Q: Which surface of the target does this binder cover?

A: The target is dihydrofolate reductase from Pseudomonadota, and the surface in question spans two helical stretches and their neighbouring loops. The binder is a 68-residue minibinder with two helices. All structures and outcomes here are computed predictions, so experiments might show something different.

Q: Here is the target sequence: MTTSSGQLTLIVATDLNNGIGINNTLPWRLPEDLAHFKRTTSGHAILMGRKTFDSIGRPLPNRRNIVITRNAGWQHDGVETAGSLQEAAALCAGAPAFIIGGAQIYAEALPLADRLIITRIAQTFDCDAFFPALDQQVWQETAREEHHSETSGLDYAFVTYERR

And here is the starting binder: SEEELKKVFEEAEDFAIYYFRSFLKRNLKRLKKYGNSKKVYRKLAKEFFEFALEIFADFLEDYLRENQ

Predicted structure:
Amino acid sequence: MTTSSGQLTLIVATDLNNGIGINNTLPWRLPEDLAHFKRTTSGHAILMGRKTFDSIGRPLPNRRNIVITRNAGWQHDGVETAGSLQEAAALCAGAPAFIIGGAQIYAEALPLADRLIITRIAQTFDCDAFFPALDQQVWQETAREEHHSETSGLDYAFVTYERR
Amino acid sequence: SEEELKKVFEEAEDFAIYYFRSFLKRNLKRLKKYGNSKKVYRKLAKEFFEFALEIFADFLEDYLRENQ
Repeated sequence: MTTSSGQLTLIVATDLNNGIGINNTLPWRLPEDLAHFKRTTSGHAILMGRKTFDSIGRPLPNRRNIVITRNAGWQHDGVETAGSLQEAAALCAGAPAFIIGGAQIYAEALPLADRLIITRIAQTFDCDAFFPALDQQVWQETAREEHHSETSGLDYAFVTYERR
Repeated sequence: SEEELKKVFEEAEDFAIYYFRSFLKRNLKRLKKYGNSKKVYRKLAKEFFEFALEIFADFLEDYLRENQ
């Protein structure tokens, strides 16, 4: 296993069934998670699939935006492109990087990741996209912050996992 | 600083725009079905702006805490 690249972290919010979205949108309203995402990723590289970028619509400020796409002709001002997850990680050249979706990119990245930061939302939502189930022999929970959102009524936790 | 606060506002705006696009996708059937109903438009707008306000409030709170 190579350790020459920088720390690769997956950041994601999931419902009780590892659901992450429906029709390329979030099924929940949890502004506290958007703030947490901003705090966690600001100043670092964020790596995403093209559908995730299209849902956001423009590059997020104060972050290095890298879009993974096989379409060599795709480009967008303020965005770096890579043809593969491996190419995207190489562009980061030892700096920390965050995978922010979608489902296919999470599935490809999970075997390579060093850390997971997962917002666990304690409800079930209608979802058509899912985060992979975690092998507890591979991933150890190392931190957990329990929260309640007064505005949405949701119970959630920010959970950190590290590779054993 | 004023420049740092401007960046906070810009990012909050980016997330509000992201939510607005997602909001429309989720509610498209309601808009098509009830497109001439002012009551439906008001309900959808209220839901959007309540969420957008919370994004701004949380981002500003974080900024103020970090600049104590």

Each mutant is made from the best design so far, the parent. Would ordering E54D give me a better binder than I have now?

A: No, it is predicted to be equivalent. The edit shortens an acidic side chain on binder helix 2 and keeps its charge. Neither design can be placed on the target with confidence, so there are no contacts to compare. The start remains the parent.

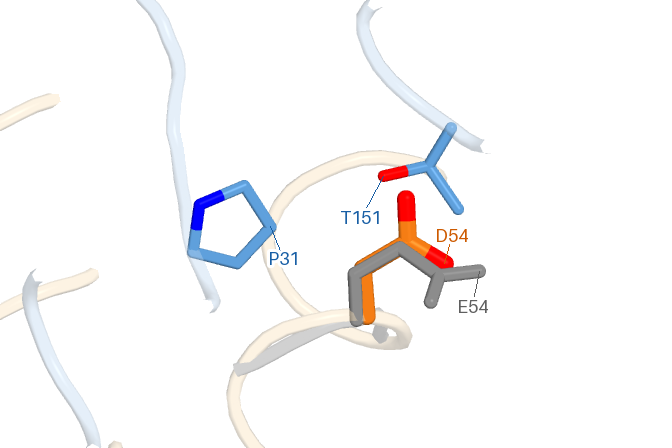
E54D near target P31 and T151, with the old side chain gray, the new one orange and target residues blue. Throughout, dashed lines are the polar contacts of just the one model drawn; the description keeps to bonds found in a majority of the models.

Q: How would you describe the impact of F15Y with D62N?

A: Negative, according to the prediction. The binder gains a hydroxyl on a helix 1 ring and loses a charge on helix 2. Its placement is still uncertain, so contacts cannot explain the decline, and neither edit can be singled out. Both are dropped.

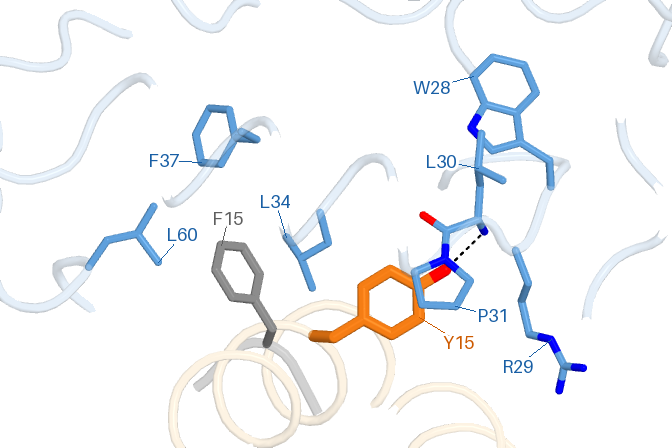
F15Y, with target residues including L34, F37 and L60.

Q: Does D14I lose or gain affinity relative to the parent?

A: It gains a great deal of predicted affinity. The binder now has a well-defined placement, with I14 on helix 1 resting against target I56, R58 and L60. Aspartate is costly to shield from water, whereas isoleucine suits two hydrophobic side chains and the carbon stem of an arginine, which probably explains the gain. This mutant becomes the parent.

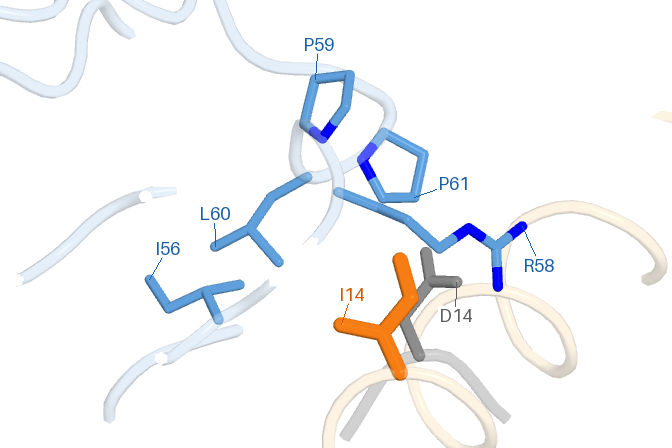
D14I beside target I56, R58 and L60.

Q: Can D58L out-bind that parent?

A: Yes, it is predicted to. On binder helix 2, D58 only grazes target P31, E32 and A35, while leucine settles against P31 and E32. A plausible benefit is the removal of a negative charge beside the target's acidic E32. D58L is carried forward with D14I.

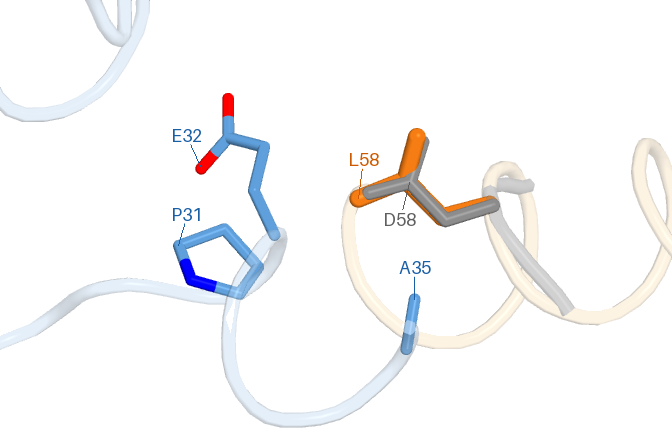
D58L beside target P31, E32 and A35.

Q: Would K7I with L58A give me a better binder?

A: No, an equivalent one is expected. Binder position 7, on helix 1, meets target P61 as either lysine or isoleucine. Binder A58 keeps target P31 but lets go of E32, and binder E66 picks up target R39. Unless these changes offset each other, being rid of aspartate at 58 seems to matter more than having leucine's bulk. The parent keeps K7 and L58.

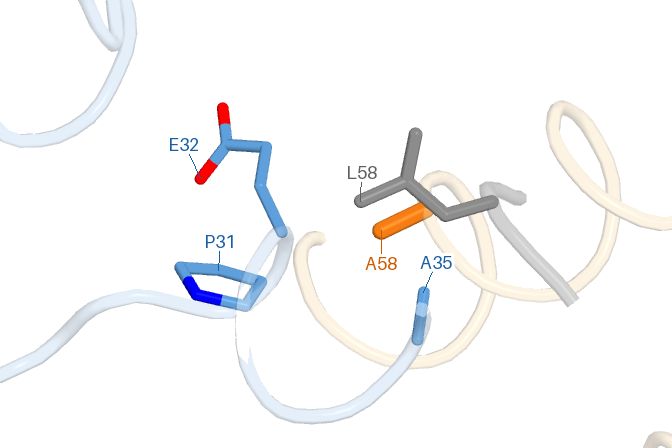
L58A with target P31, E32 and A35.

Q: What impact does R21K have on binding?

A: Negligible, by the prediction. R21 on binder helix 1 donates a hydrogen bond to the backbone of target S55, while the shorter lysine merely brushes target D54 and S55. That bond appears dispensable, at least with the positive charge preserved. R21 stays.

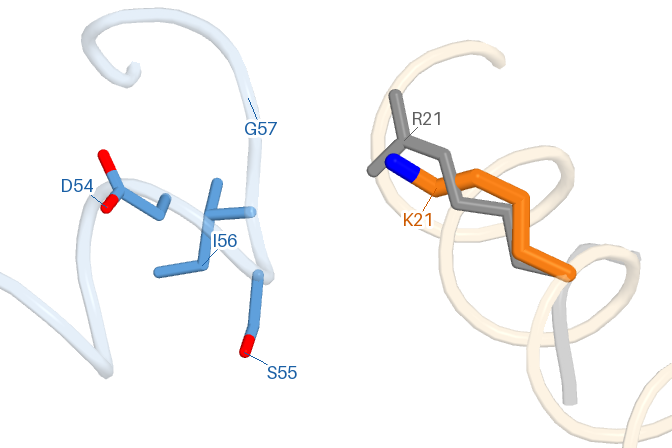
R21K near target D54 and S55.

Q: Does Y18F lose or gain affinity?

A: Neither, as modelled. Both rings, on binder helix 1, lie against target L26 and S55, and phenylalanine also reaches target T25. Next door, binder Y19 loses its hydrogen bond to target R29. The hydroxyl at 18 seems to add little overall, and the parent is unchanged.

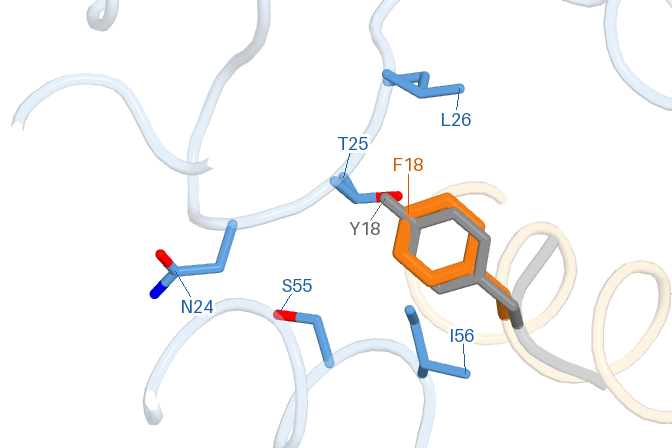
Y18F beside target T25, L26 and S55.

Q: Can the mutant with E11F and K25T out-bind the parent?

A: No, it is predicted to fall short. Both edits are on binder helix 1. E11 lies against target K38 and P61 and forms a salt bridge with target R63. Phenylalanine touches those residues plus target F37 and L60, but cannot pair with a charge. Threonine at binder position 25 gives up lysine's faint contact with target N23 and T25.

Elsewhere, binder I14 and Y19 gain packing, but Y19 loses its hydrogen bond to target R29, and binder D62 leaves target R39. The lost salt bridge may outweigh the added hydrophobic contact, though the two edits cannot be judged separately. Neither is kept.

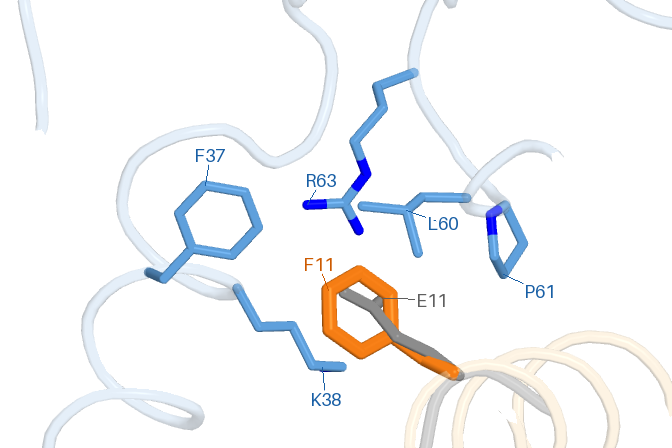
E11F among target F37, K38, L60, P61 and R63.

Q: Would ordering F56I get me a better binder?

A: No, the computed binding is about the same. Neither side chain at this position on binder helix 2 has a lasting contact with the target. Binder Y19 trades its hydrogen bond to target R29 for packing with target L26 and L34, and binder S22 gains a hydrogen bond to target T25, with no net benefit. F56 stays.

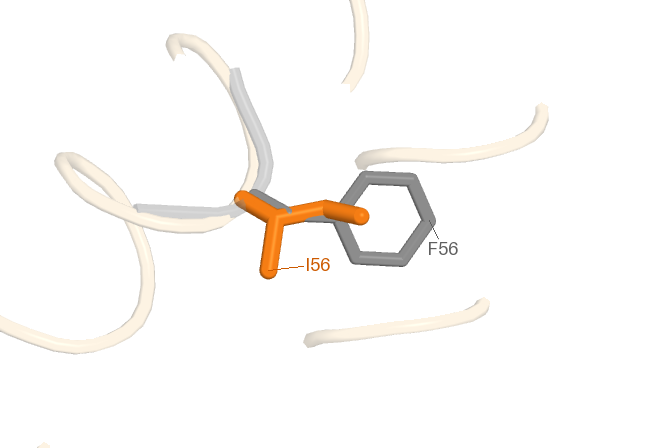
F56I, with no target residue close enough to be drawn.

Q: How would you describe the impact of K7D?

A: Negligible, the prediction suggests. Aspartate keeps the contact with target P61 and adds packing and a hydrogen bond with target N62. A bond like this may simply replace one to water. Although the position tolerates a charge reversal, the parent retains K7.

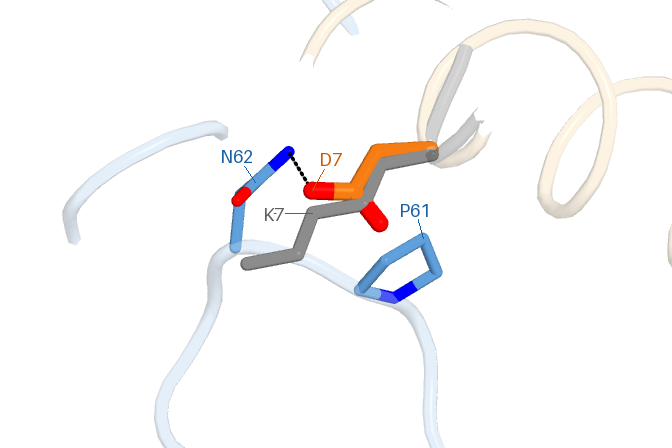
K7D beside target P61 and N62.

Q: Is affinity lost or gained with E54Q?

A: No gain or loss is predicted. On binder helix 2, glutamine sits against target P31 and T151 just as glutamate does. The two have similar shapes, and the charge seems unimportant in this parent. E54 stays.

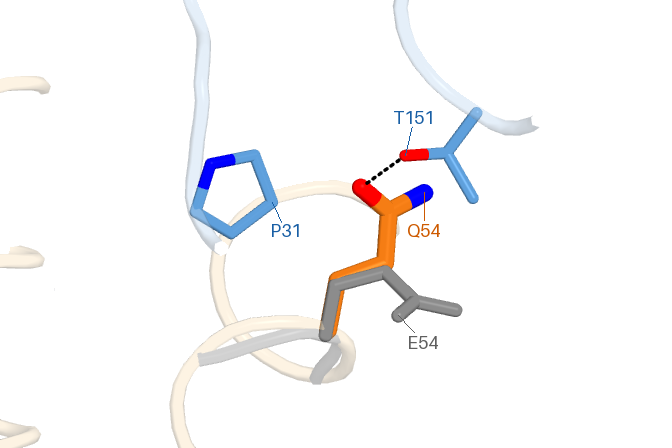
E54Q beside target P31 and T151.

Q: Can E10K out-bind the parent?

A: No, they tie in the prediction. E10 on binder helix 1 only skims target R58 and P61, and lysine makes no consistent contact, so there is probably little to lose here. Binder Y19 again exchanges its hydrogen bond to target R29 for packing with target L26 and L34. The edit is set aside.

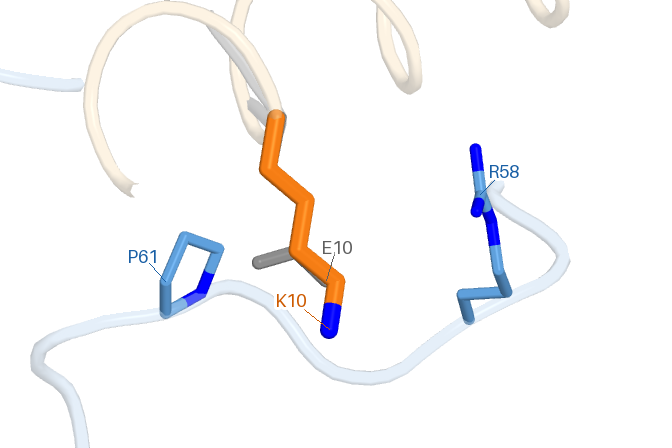
E10K near target R58 and P61.

Q: Would F59S give me a better binder than I have now?

A: No, it is predicted to be far worse. F59 on binder helix 2 presses against L34, A35 and K38 on a target helix, whereas serine scarcely reaches K38. A small polar side chain presumably leaves this largely nonpolar patch uncovered, and a new contact between binder F51 and target L34 does not make up for it. The parent keeps F59.

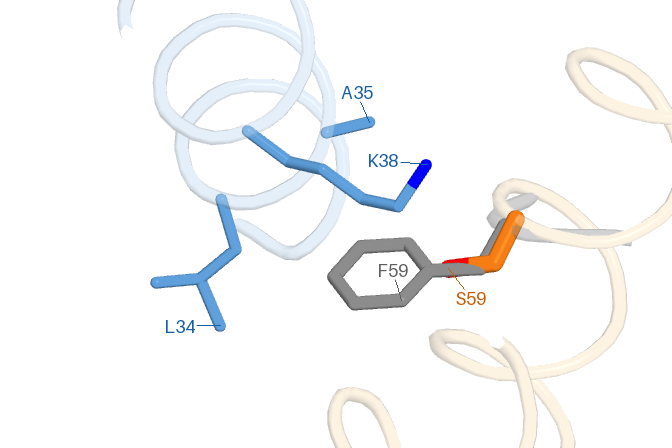
F59S beside target L34, A35 and K38.

Q: What is the impact of Y18S together with R26F?

A: Negligible, as computed. On binder helix 1, position 18 gives up ring packing with target L26 and S55 for a hydrogen bond to the S55 backbone. Binder position 26 loses its light touch on target L26, while binder I14 gains contact with target I56. The new contacts may compensate for the ring, so replacing an aromatic residue with serine is not always costly. Neither edit is carried forward.

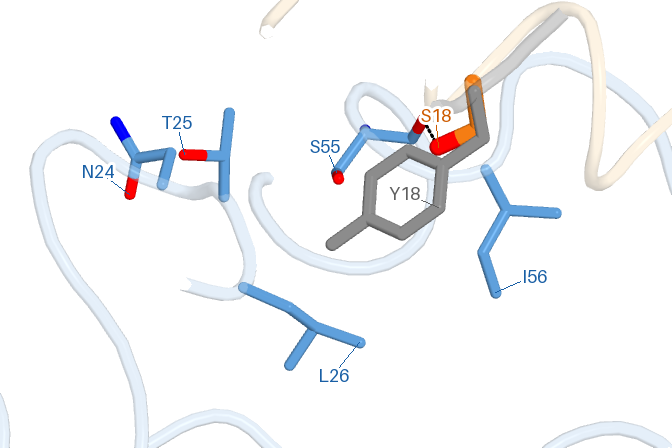
Y18S near target L26, S55 and I56.

Q: Does the mutant with K7A and F15M lose or gain affinity?

A: Its expected affinity is about the same. Binder A7 still meets target P61, and M15 covers target L34, F37 and L60, as F15 does. Methionine is large, flexible and hydrophobic, which probably lets it stand in for the ring. The parent remains as it is.

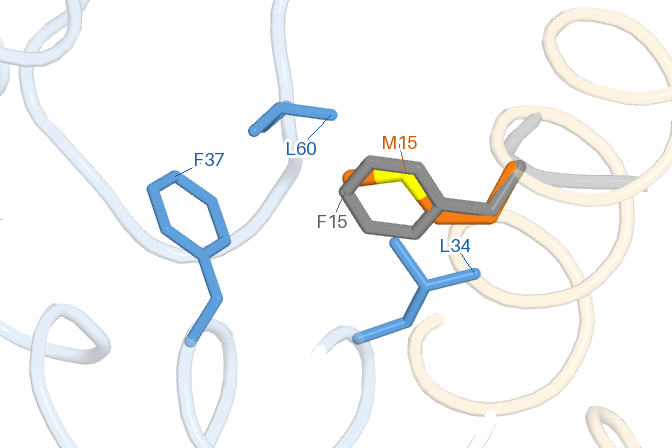
F15M among target L34, F37 and L60.

Q: Can S22A bind more tightly than the parent?

A: No, a tie is predicted. Either small side chain on binder helix 1 fits against target T25, suggesting that this parent does not need the hydroxyl. Binder Y18 gains a hydrogen bond to the backbone of target L26, and binder Y19 gains contact with target L34 while losing its bond to target R29. S22 stays.

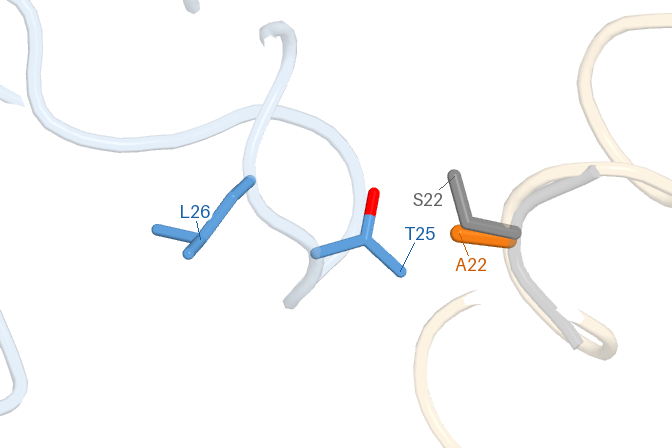
S22A beside target T25 and L26.

Q: Would ordering E13Q improve my binder?

A: No, it is modelled as equivalent. E13 on binder helix 1 forms a salt bridge with target R58, which neutral glutamine hardly touches. Binder E10 takes over the pairing, however, and binder E47 forms a salt bridge with target R29. These replacements may hide the loss. The edit is not kept.

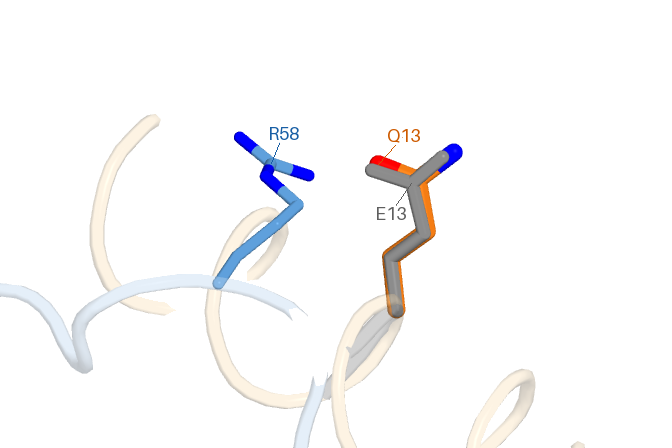
E13Q beside target R58.

Q: How does I17L affect binding?

A: The predicted effect is negligible. On binder helix 1, both isomers make only glancing contact with target R58, so their branching probably matters little. Binder Y19 loses its hydrogen bond to target R29, as in several other ties, which suggests that bond is worth little. I17 stays.

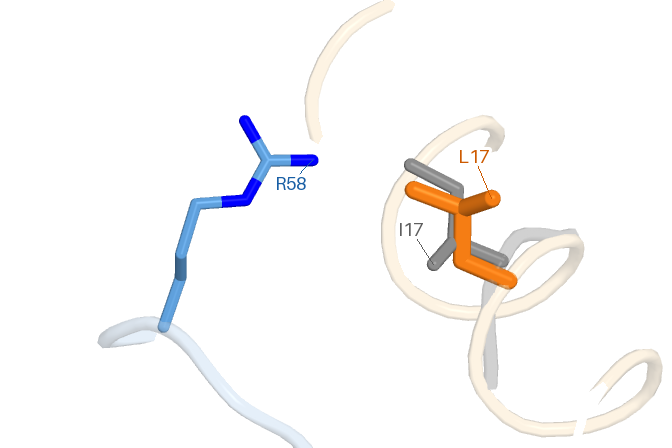
I17L near target R58.

Q: Does the mutant with L28K and I55L lose or gain affinity?

A: It gains predicted affinity. Position 28 on binder helix 1 has no persistent target contact as either residue. On helix 2, I55 touches target L34, while L55 spans target P31 and L34. Binder E54 gains a salt bridge with target R29 and a hydrogen bond to target T151, and binder S22 bonds to the backbone of target L26. Binder Y19 loses its hydrogen bond to target R29.

Leucine branches farther from the backbone than isoleucine and favors helices, so it may seat helix 2 better. An indirect effect of L28K is also possible, and the credit belongs to the pair. Both are kept.

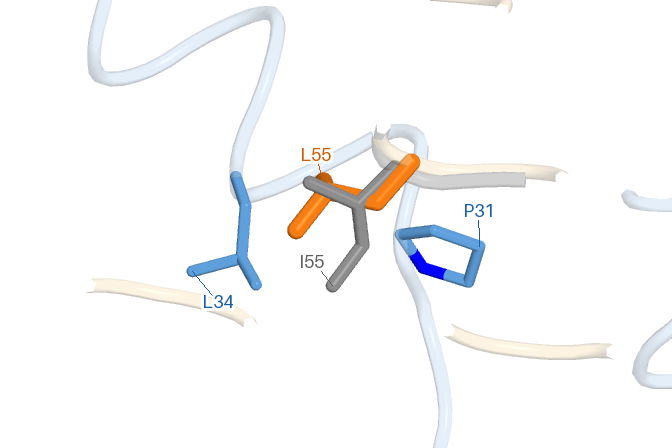
I55L beside target P31 and L34.

Q: Which design is best overall?

A: That last mutant, carrying D14I, L28K, I55L and D58L. It is predicted to bind far better than the start, and its interface is modelled with confidence.

Its sequence is: SEEELKKVFEEAEIFAIYYFRSFLKRNKKRLKKYGNSKKVYRKLAKEFFEFALELFALFLEDYLRENQ

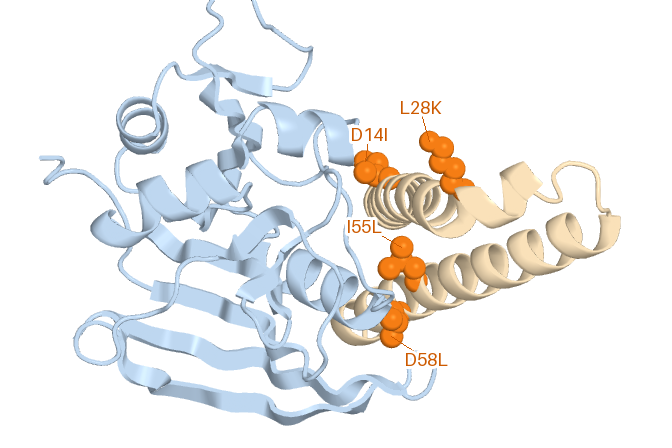
The whole final complex, with the target pale blue, the binder pale orange and the side chains that differ from the start as orange spheres.

Q: What does this target want from a binder?

A: The predictions favor a hydrophobic face built from both binder helices. On helix 1, that means isoleucine at 14 against target R58 and L60, and a large nonpolar residue at 15, phenylalanine or methionine, against target L34, F37 and L60. On helix 2, it means phenylalanine at 59 over target L34, A35 and K38, and a nonpolar residue at 58 beside target P31 and E32. Leucine at 55 is favored in combination with lysine at 28.

Around that face, the best design pairs binder E11, E13, E54 and D62 with target R63, R58, R29 and R39, respectively. E11 seems prudent to keep, though the evidence comes from a double edit, while E13 and E54 each tolerate glutamine in the preceding parent. Binder positions 7, 10, 17, 18, 21, 22, 26 and 56 accept the substitutions tried with little predicted change.

The predictions argue against aspartate at binder positions 14 and 58, serine at 59, and the pairs F15Y with D62N and E11F with K25T. They favor covering the target's nonpolar patch and keeping acidic side chains at its rim.